Q: How does a small protein grip a site built to receive phosphate? The target is a bacterial phosphohistidine phosphatase, whose pocket is rich in arginine and histidine, with greasy patches and acidic residues nearby. The binder is a 65-residue minibinder.

Target: MSSTTKTVLILRHAKSSWDTPSISDKDRPLNSRGQRDAPKVGQLLIEEQLVPDLILTSSAKRARQTANLVVGSSQYAHGITEVSQFYLAQPLAYMSYLSDLPDHYSRVMVIGHNPGLELLIDELTGCHETMPTAALAQVCLPIDNWPEILSLNNKNRGQLIRLWRPKETFIQ

Starting design: QSISTKEKLDQPKKLFNNILKFLYRRRRRGGGGDDDDDDDEEDDRNALILIIQFLREYIEIVLKN

Computed backbone of the complex, before any changes:
């Protein structure tokens, strides 16, 4: 039934620094833990055969840095797309952008922020899951074309296939 | 006209309700003082920003109509 499905990989940016209070929120960089965790996400993508065909990231520095580190440790072979609408975004911002994608993209990663990402998972799947920094969710959507993401309902909801959290996944 | 006002409020109200659900779930998980991870503090700050955006949008719709 869902062999013609789309996959959305939902990644919360890795842990950021609070060391420099004078910089704006948008410019806050990753801290050292974030710099260690983000490459592990890239390695996980290889291990699980989930390397996306498109990476879309929030314009926040911490999200862009996460994206770059994931690319560097994965076999992702394309450019990263920066989406300013993903900065501190609600679910509709993610869904609206995805709804405009060319249909040849079949596995797309979005990198963003809470609470929007937890609410996005709820909106797409009905699942209520926590998303610490660097958590990765694999969502399967029963859609052939990206515009259909805006028409999901209780009868054709997406499914949360896996959720990897750093403390559970990157032990030691 | 009246249909437009009611429909314009649907999305802001949906966002606000979703933020309330998010905050409610956090309280059931041990409250807002669980500091094993800085993520809770960032989540609270971001939720506040979204609430302020909701209030601004709601007021603009009401005052316009």
């Amino acid at each position: 039934m869902s062999s013609t499905t789309k996959t959305v990989l939902i990644l919360r940016h890795a842990k950021s620094s609070w060391d420099t209070p004078s910089i704006s929120d948008k410019d806050r960089p990753l801290n050292s833990r974030g710099q260690r965790d983000a490459p592990k996400v890239g390695q996980l993508l290889i291990e699980e055969q989930l390397v996306p065909d498109l990476i879309l990231t929030s314009s926040a520095k911490r999200a862009r840095q996460t994206a770059n580190l994931v690319v560097g440790s994965s076999q992702y072979a394309h450019g990263i797309t920066e989406v300013s609408q993903f900065y501190l975004a609600q679910p509709l911002a993610y869904m609206s952008y995805l709804s405009d994608l060319p249909d040849h993209y079949s596995r797309v990663m979005v990198i963003g922020h809470n609470p929007g990402l937890e609410l996005l998972i709820d909106e797409l799947t009905g699942c209520h899951e926590t998303m610490p920094t660097a958590a990765l969710a694999q969502v399967c959507l029963p859609i052939d074309n990206w515009p259909e993401i805006l028409s999901l309902n209780n009868k054709n909801r997406g499914q949360l296939i896996r959720l990897w959290r750093p403390k559970e996944t990157f032990i030691q | 006209q009246s249909i437009s006002t009611k429909e314009k409020l649907d999305q802001p109200k949906k966002l606000f309700n979703n933020i309330l659900k998010f905050l409610y779930r956090r309280r059931r998980r041990g409250g807002g003082g669980d500091d094993d991870d800085d993520d809770d503090e960032e989540d609270d700050r971001n939720a506040l920003i979204l609430i302020i955006q909701f209030l601004r949008e709601y007021i603009e719709i009401v005052l316009k109509n």

A: It has to bring suitable charges to the pocket while covering the mixed surface around it, here with two helices joined by a loop. All structures and binding effects discussed here are computed predictions, not measurements.

Q: The first trial is I51L, in the binder's second helix, where Ile51 has no steady contact with the target. What happens?

A: Predicted binding is about the same. Leu51 makes no steady contact either, so the target probably has little way to distinguish these isomers. The starting design remains the running best.

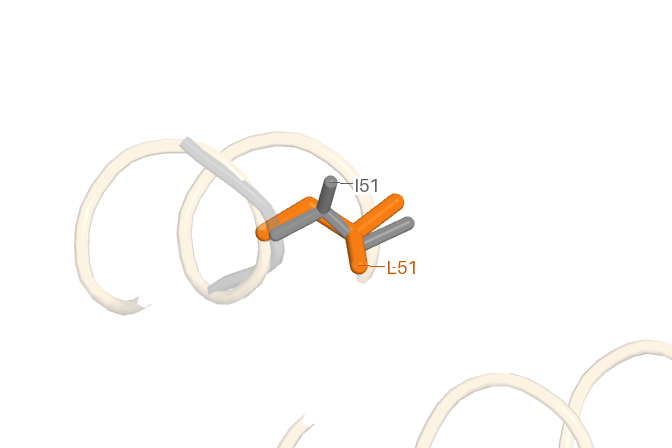
I51L has no target residue close enough to draw; in the close-ups, old side chains are gray, new ones orange and target residues blue. In every panel, a dashed line is a polar contact in that particular model; the text follows the consensus of the predictions, so the two can differ.

Q: Binder Asp38, in the same helix, grazes the target's Lys15 and Trp18. What does D38N do?

A: The modelled interaction holds steady, and the mutation is not kept. Asn38 rests against Trp18, and the lost negative charge seems to have mattered little at this fringe.

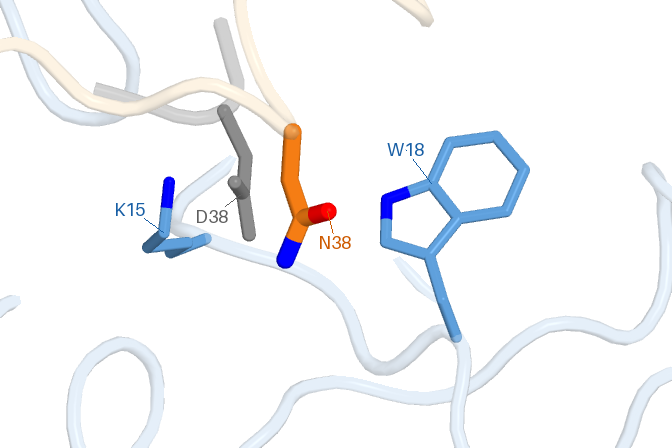
D38N is shown with target Lys15 and Trp18.

Q: And D43N? Binder Asp43 forms a salt bridge with target Arg12 and a hydrogen bond with Asn114, while sitting near the like charge of Glu118.

A: No real change in affinity is expected, so Asp43 stays. Asn43 hydrogen-bonds to Arg12 but loses the Asn114 contact. Giving up attraction to Arg12 may be offset by relief from Glu118.

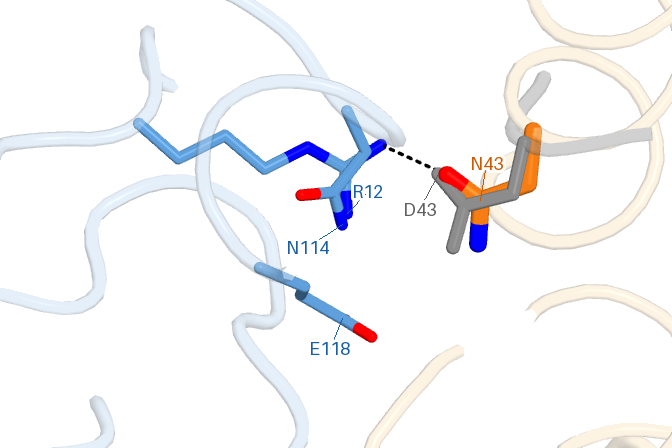
D43N is shown with target Arg12, Asn114 and Glu118.

Q: Binder Asn46 lies against target Leu88 and hydrogen-bonds to the backbone of Asn114. How does N46H fare?

A: It is predicted to impair binding and is dropped. His46 keeps those contacts and adds a hydrogen bond to target Arg62, but binder Arg45 loses its salt bridge with target Asp25. The larger ring may disturb its neighbours by more than the new bond repays.

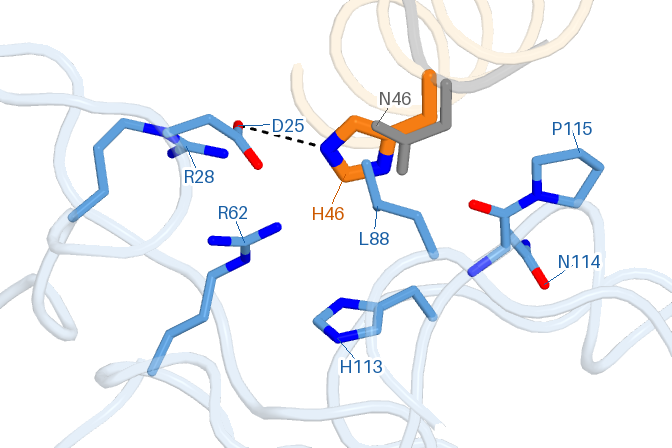
N46H is shown among target residues including Arg62, Leu88 and Asn114.

Q: The next trial combines L15R, E42D, D43Y and R45Y. Binder Leu15, in the first helix, touches target Gln90. Glu42 forms salt bridges with target Arg12, Arg28 and Arg62, hydrogen-bonds to His13 and touches Trp18. Asp43 engages Arg12 and Asn114, and Arg45 meets Trp18 and Asp25.

A: The modelled interaction gets far weaker, and the set is discarded. No reliable placement of the binder emerges, so new contacts cannot be described. Shortening one acid and replacing another with a bulky ring could spoil the fit to the pocket, but no single mutation can be blamed.

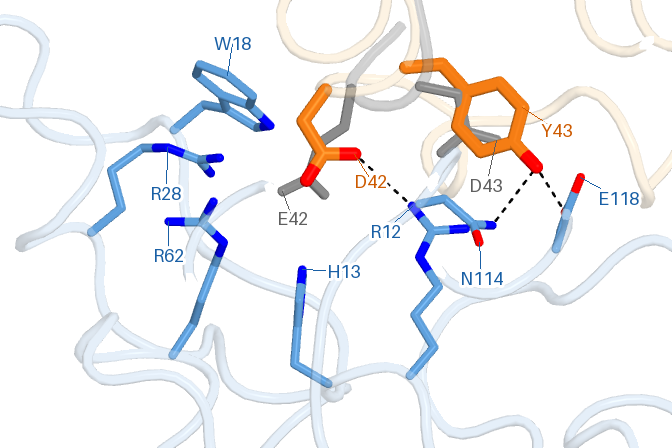
E42D and D43Y are shown with target residues including Arg12, Arg28 and Arg62.

Q: What about L15E alone, replacing the binder leucine that leans on target Gln90?

A: This is predicted to improve binding greatly, and it becomes the running best. Glu15 still lies against Gln90 and adds a hydrogen bond to it involving backbone, while binder Leu50 gains contact with target Leu88. A long side chain with a polar tip plausibly suits this glutamine better than a purely greasy one.

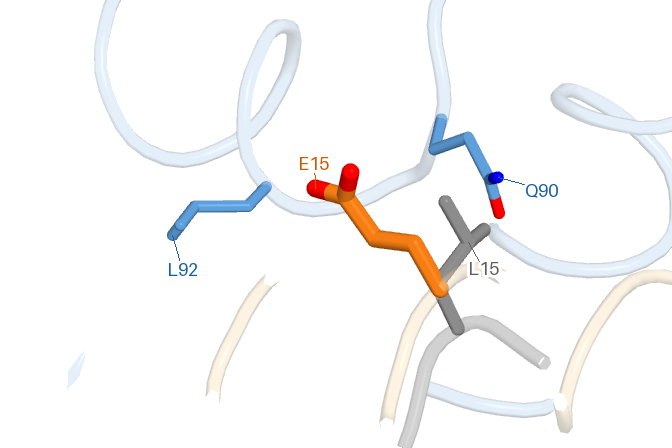
L15E is shown with target Gln90 and Leu92.

Q: Binder Leu55, in the second helix, has no lasting target contact. Does L55S register?

A: Expected affinity barely moves, and the mutation is left behind. Ser55 is also clear of the target, which probably explains the indifference.

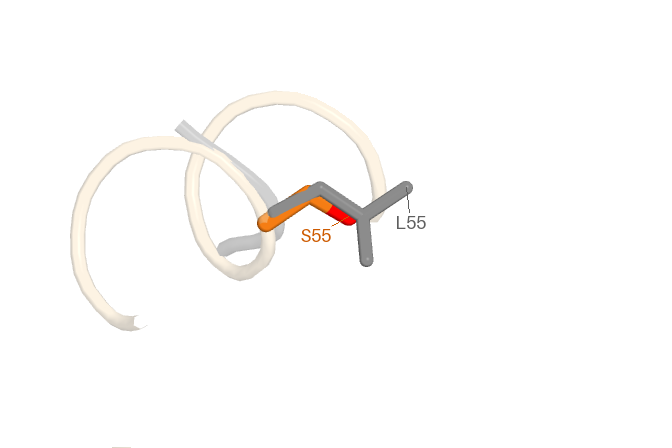
L55S is shown with no target residue near enough to draw.

Q: Now come E15R, I19Q, D35Q and R45Y together. Binder Glu15 and Ile19 both touch target Gln90, Asp35 brushes Lys167, and Arg45 lies on Trp18 and pairs with Asp25, though near the like charge of Arg28.

A: They are expected to reduce affinity sharply and are not retained. The binder shifts: Arg15 only skims Gln90, Gln19 moves to target Leu119, Gln35 still brushes Lys167, and Tyr45 touches Asp25 with no salt bridge. Binder Phe22 also leaves target Pro115. The first helix may have lost its seating, though the individual effects are inseparable.

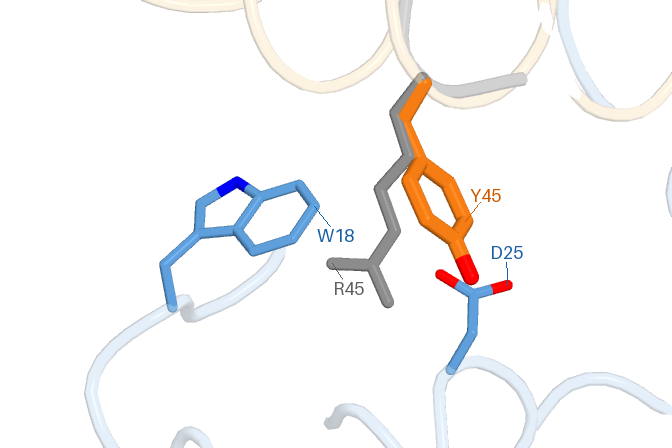
R45Y is shown with target Trp18 and Asp25.

Q: G33S changes a glycine in the binder's loop that has no steady target contact. What follows?

A: The modelled interaction is essentially unchanged, so Gly33 stays. Ser33 finds no steady partner. Binder Asp36 gains a salt bridge with target Lys167, without evident benefit.

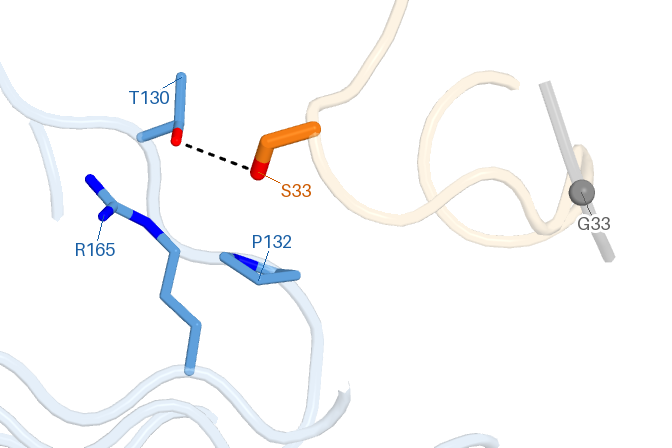
G33S is shown near target Thr130, Pro132 and Arg165, with the old binder laid onto the new pose.

Q: And D35Q by itself, where the binder's aspartate just reaches target Lys167?

A: It leaves predicted binding much as it was and is not adopted. Gln35 settles against target Pro132, while binder Leu50 loses Leu88. This suggests that D35Q was not the main trouble in the earlier combination.

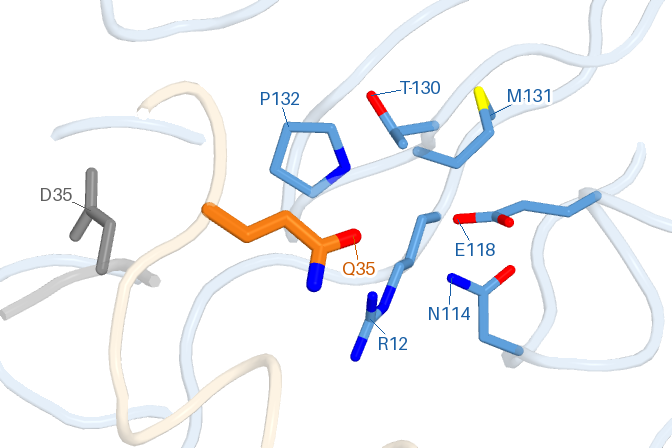
D35Q is shown with target residues including Thr130, Met131 and Pro132, with the old binder laid onto the new pose.

Q: Take K14Y, E42D, L50I and F54L. Binder Lys14 pairs with target Glu123, Glu42 sits in the arginine pocket, Leu50 covers Leu88 and Pro115, and Phe54 has no steady contact.

A: The modelled interaction gets weaker, and the running best stands. Tyr14 hardly reaches Glu123. Asp42 keeps target Arg12 and Arg28 but loses Arg62, His13 and Trp18. Ile50 preserves the leucine's contacts, and Leu54 grazes Gln90. The shorter acid and the lost lysine salt bridge are both plausible causes.

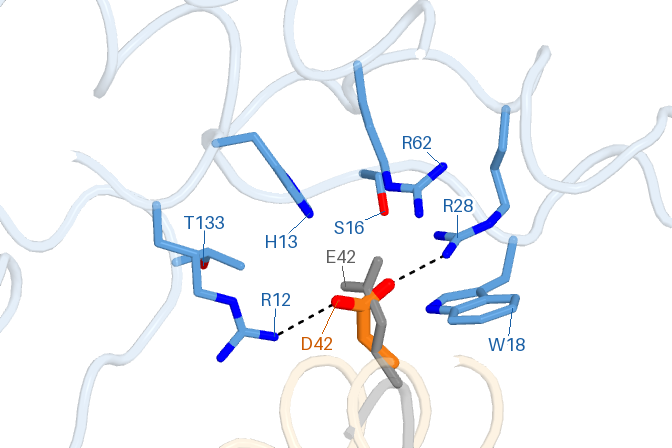
E42D is shown with target residues including Arg12, His13, Arg28 and Arg62.

Q: Binder Asn18, in the first helix, rests on target Leu119. How does N18V turn out?

A: A large loss of affinity is expected, and Asn18 is retained. Val18 still touches Leu119, and binder Phe22 now does too, so the contacts do not explain the loss. Perhaps a side chain that branches so close to the backbone fits poorly here, even beside a greasy partner.

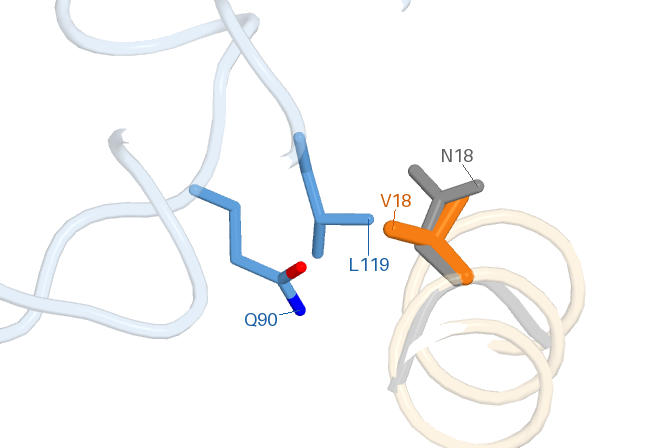
N18V is shown with target Gln90 and Leu119.

Q: What of D35V, again at the binder aspartate that brushes target Lys167?

A: Predicted binding stays level, and the mutation is passed over. Val35 has no steady contact, while binder Glu42 trades its salt bridge with target Arg12 for a hydrogen bond to Ser16. Position 35 appears to accept acidic, neutral polar and greasy side chains alike.

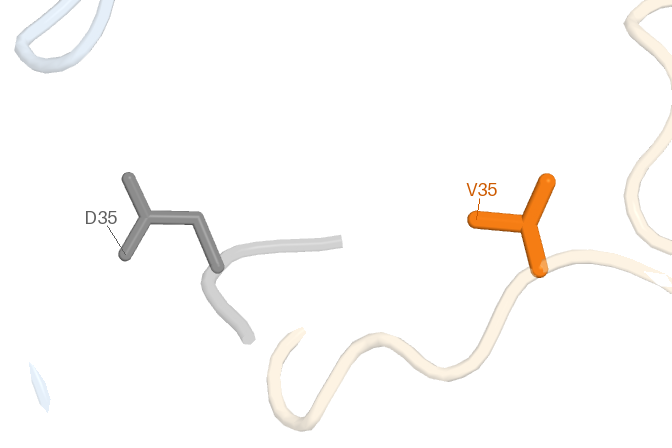
D35V is shown with the old binder laid onto the new pose and no target residue close enough to draw.

Q: E15S replaces the binder glutamate that touches and hydrogen-bonds to target Gln90. What is the result?

A: It is predicted to impair binding, so Glu15 stays. Ser15 scarcely meets Gln90, and the hydrogen bond is gone. Polarity alone seems insufficient, and reach probably matters too.

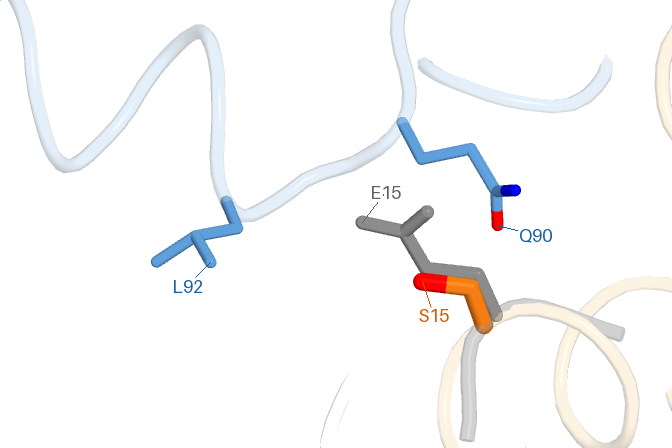
E15S is shown with target Gln90 and Leu92.

Q: Consider K21R, G32V, E42V and R45K. Binder Lys21 pairs with target Asp122, Gly32 in the loop has no steady contact, Glu42 engages the pocket's arginines and His13, and Arg45 meets Trp18 and Asp25.

A: The modelled interaction becomes much weaker, and none is carried forward. Val42 keeps only Trp18. Arg21 skims target Asp122 and His128, Lys45 skims Asp25, and Val32 stays clear. Removing the acid from a positive pocket is the likeliest cause, although this trial does not isolate it.

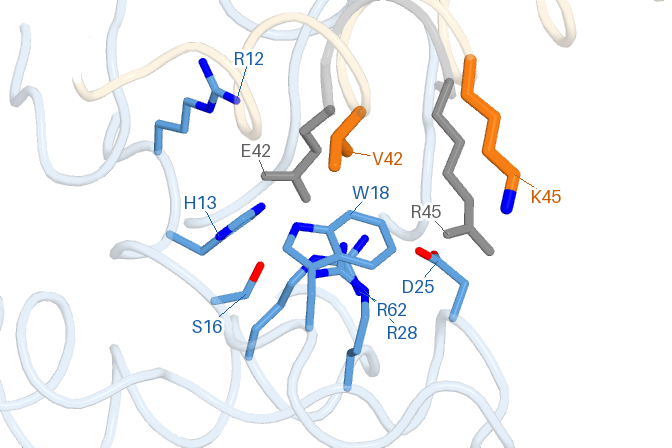
E42V and R45K are shown with target residues including Arg12, Trp18, Asp25, Arg28 and Arg62.

Q: Another trial joins E15D, K21R, F22Y and D38I. Binder Glu15 engages target Gln90, Lys21 pairs with Asp122, Phe22 covers Asn114, Pro115 and Glu118, and Asp38 brushes Lys15.

A: This set is expected to reduce affinity and is set aside. Asp15 touches Gln90 without the hydrogen bond, Arg21 has no steady partner, and Tyr22 keeps Pro115 and Glu118 but not Asn114. Ile38 grazes target Lys15, Ser16 and Trp18. Several small losses may add up, and the shorter side chain at 15 would echo the serine result.

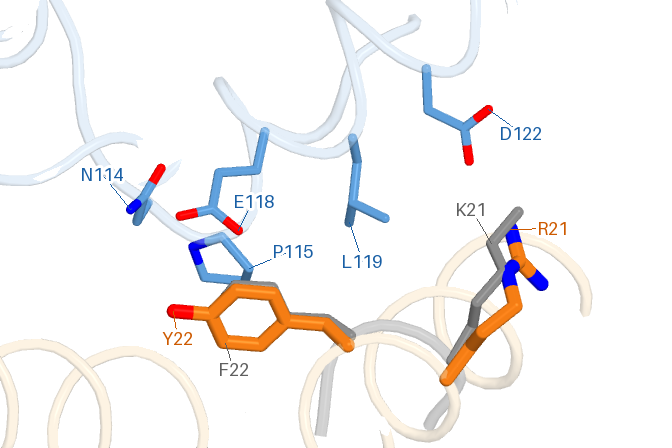
F22Y and K21R are shown with target residues including Pro115, Glu118 and Asp122.

Q: What about N18D, K21G, R26K and A47S? Binder Asn18 rests on target Leu119, Lys21 pairs with Asp122, Arg26 has no steady contact, and Ala47 grazes Pro115.

A: Together they are predicted to improve binding, and all enter the running best. Asp18 keeps Leu119 but sits near the like charge of target Glu123. Gly21 and Lys26 have no steady contacts, and Ser47 still grazes Pro115. The salt bridges from binder positions 21 and 25 to Asp122 disappear. These contacts do not account for the gain, and no one mutation can take the credit.

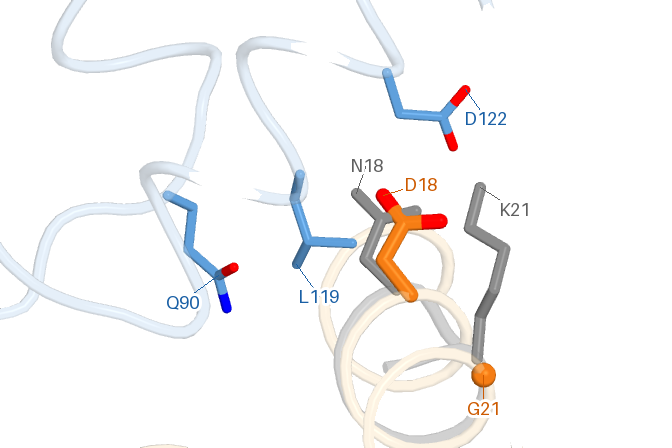
N18D and K21G are shown with target Gln90, Leu119 and Asp122.

Q: Does G33S behave differently on this background, where binder Gly33 still has no steady target contact?

A: Again no appreciable change in affinity is expected, and it is not kept. Ser33 stays unengaged, which fits a loop position with little role at the interface.

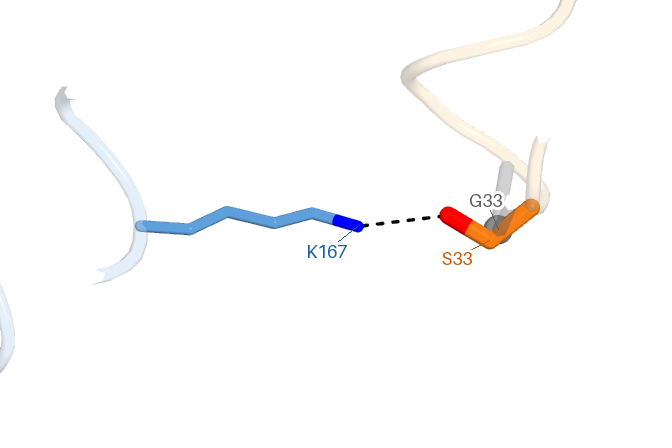
G33S is shown with target Lys167.

Q: Which design is best overall?

A: The one carrying L15E, N18D, K21G, R26K and A47S. Its interface is modelled with confidence, and its predicted binding is far stronger than the starting design's.

Final design: QSISTKEKLDQPKKEFNDILGFLYRKRRRGGGGDDDDDDDEEDDRNSLILIIQFLREYIEIVLKN

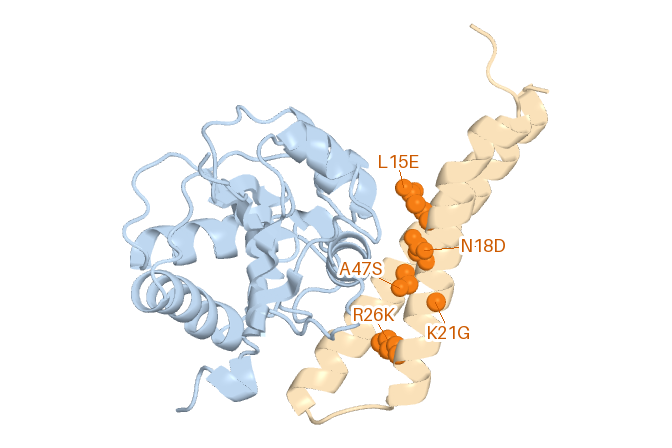
The final complex shows the target in pale blue and the binder in pale orange, with side chains that differ from the start as orange spheres.

Q: So what does this target want from a binder?

A: The predictions favor an acidic second helix in the pocket. Binder Glu42 reaches target Arg12, Arg28, Arg62 and His13, as a phosphate might, and every combination that replaced it weakened the modelled interaction. Binder Asp39 supports it at target Lys15 and Thr133, while position 43 accepts aspartate or asparagine. A compact Asn46 meets the backbone of target Asn114, and greasy Ile49 and Leu50 cover the patch formed by Leu88 and Pro115.

On the first helix, the clearest predicted preference is for glutamate at 15, long and polar, against target Gln90. Position 18 takes asparagine or, in the final combination, aspartate. Binder Phe22 covers target Pro115 and Glu118, and Lys14 pairs with Glu123, though neither was changed alone. Salt bridges to target Asp122 appear dispensable, and binder positions 33, 35, 38, 51 and 55 tolerate the single mutations tried.

The predictions argue against serine or a return to leucine at 15, valine at 18, histidine at 46 and, less directly, shortening or neutralizing Glu42.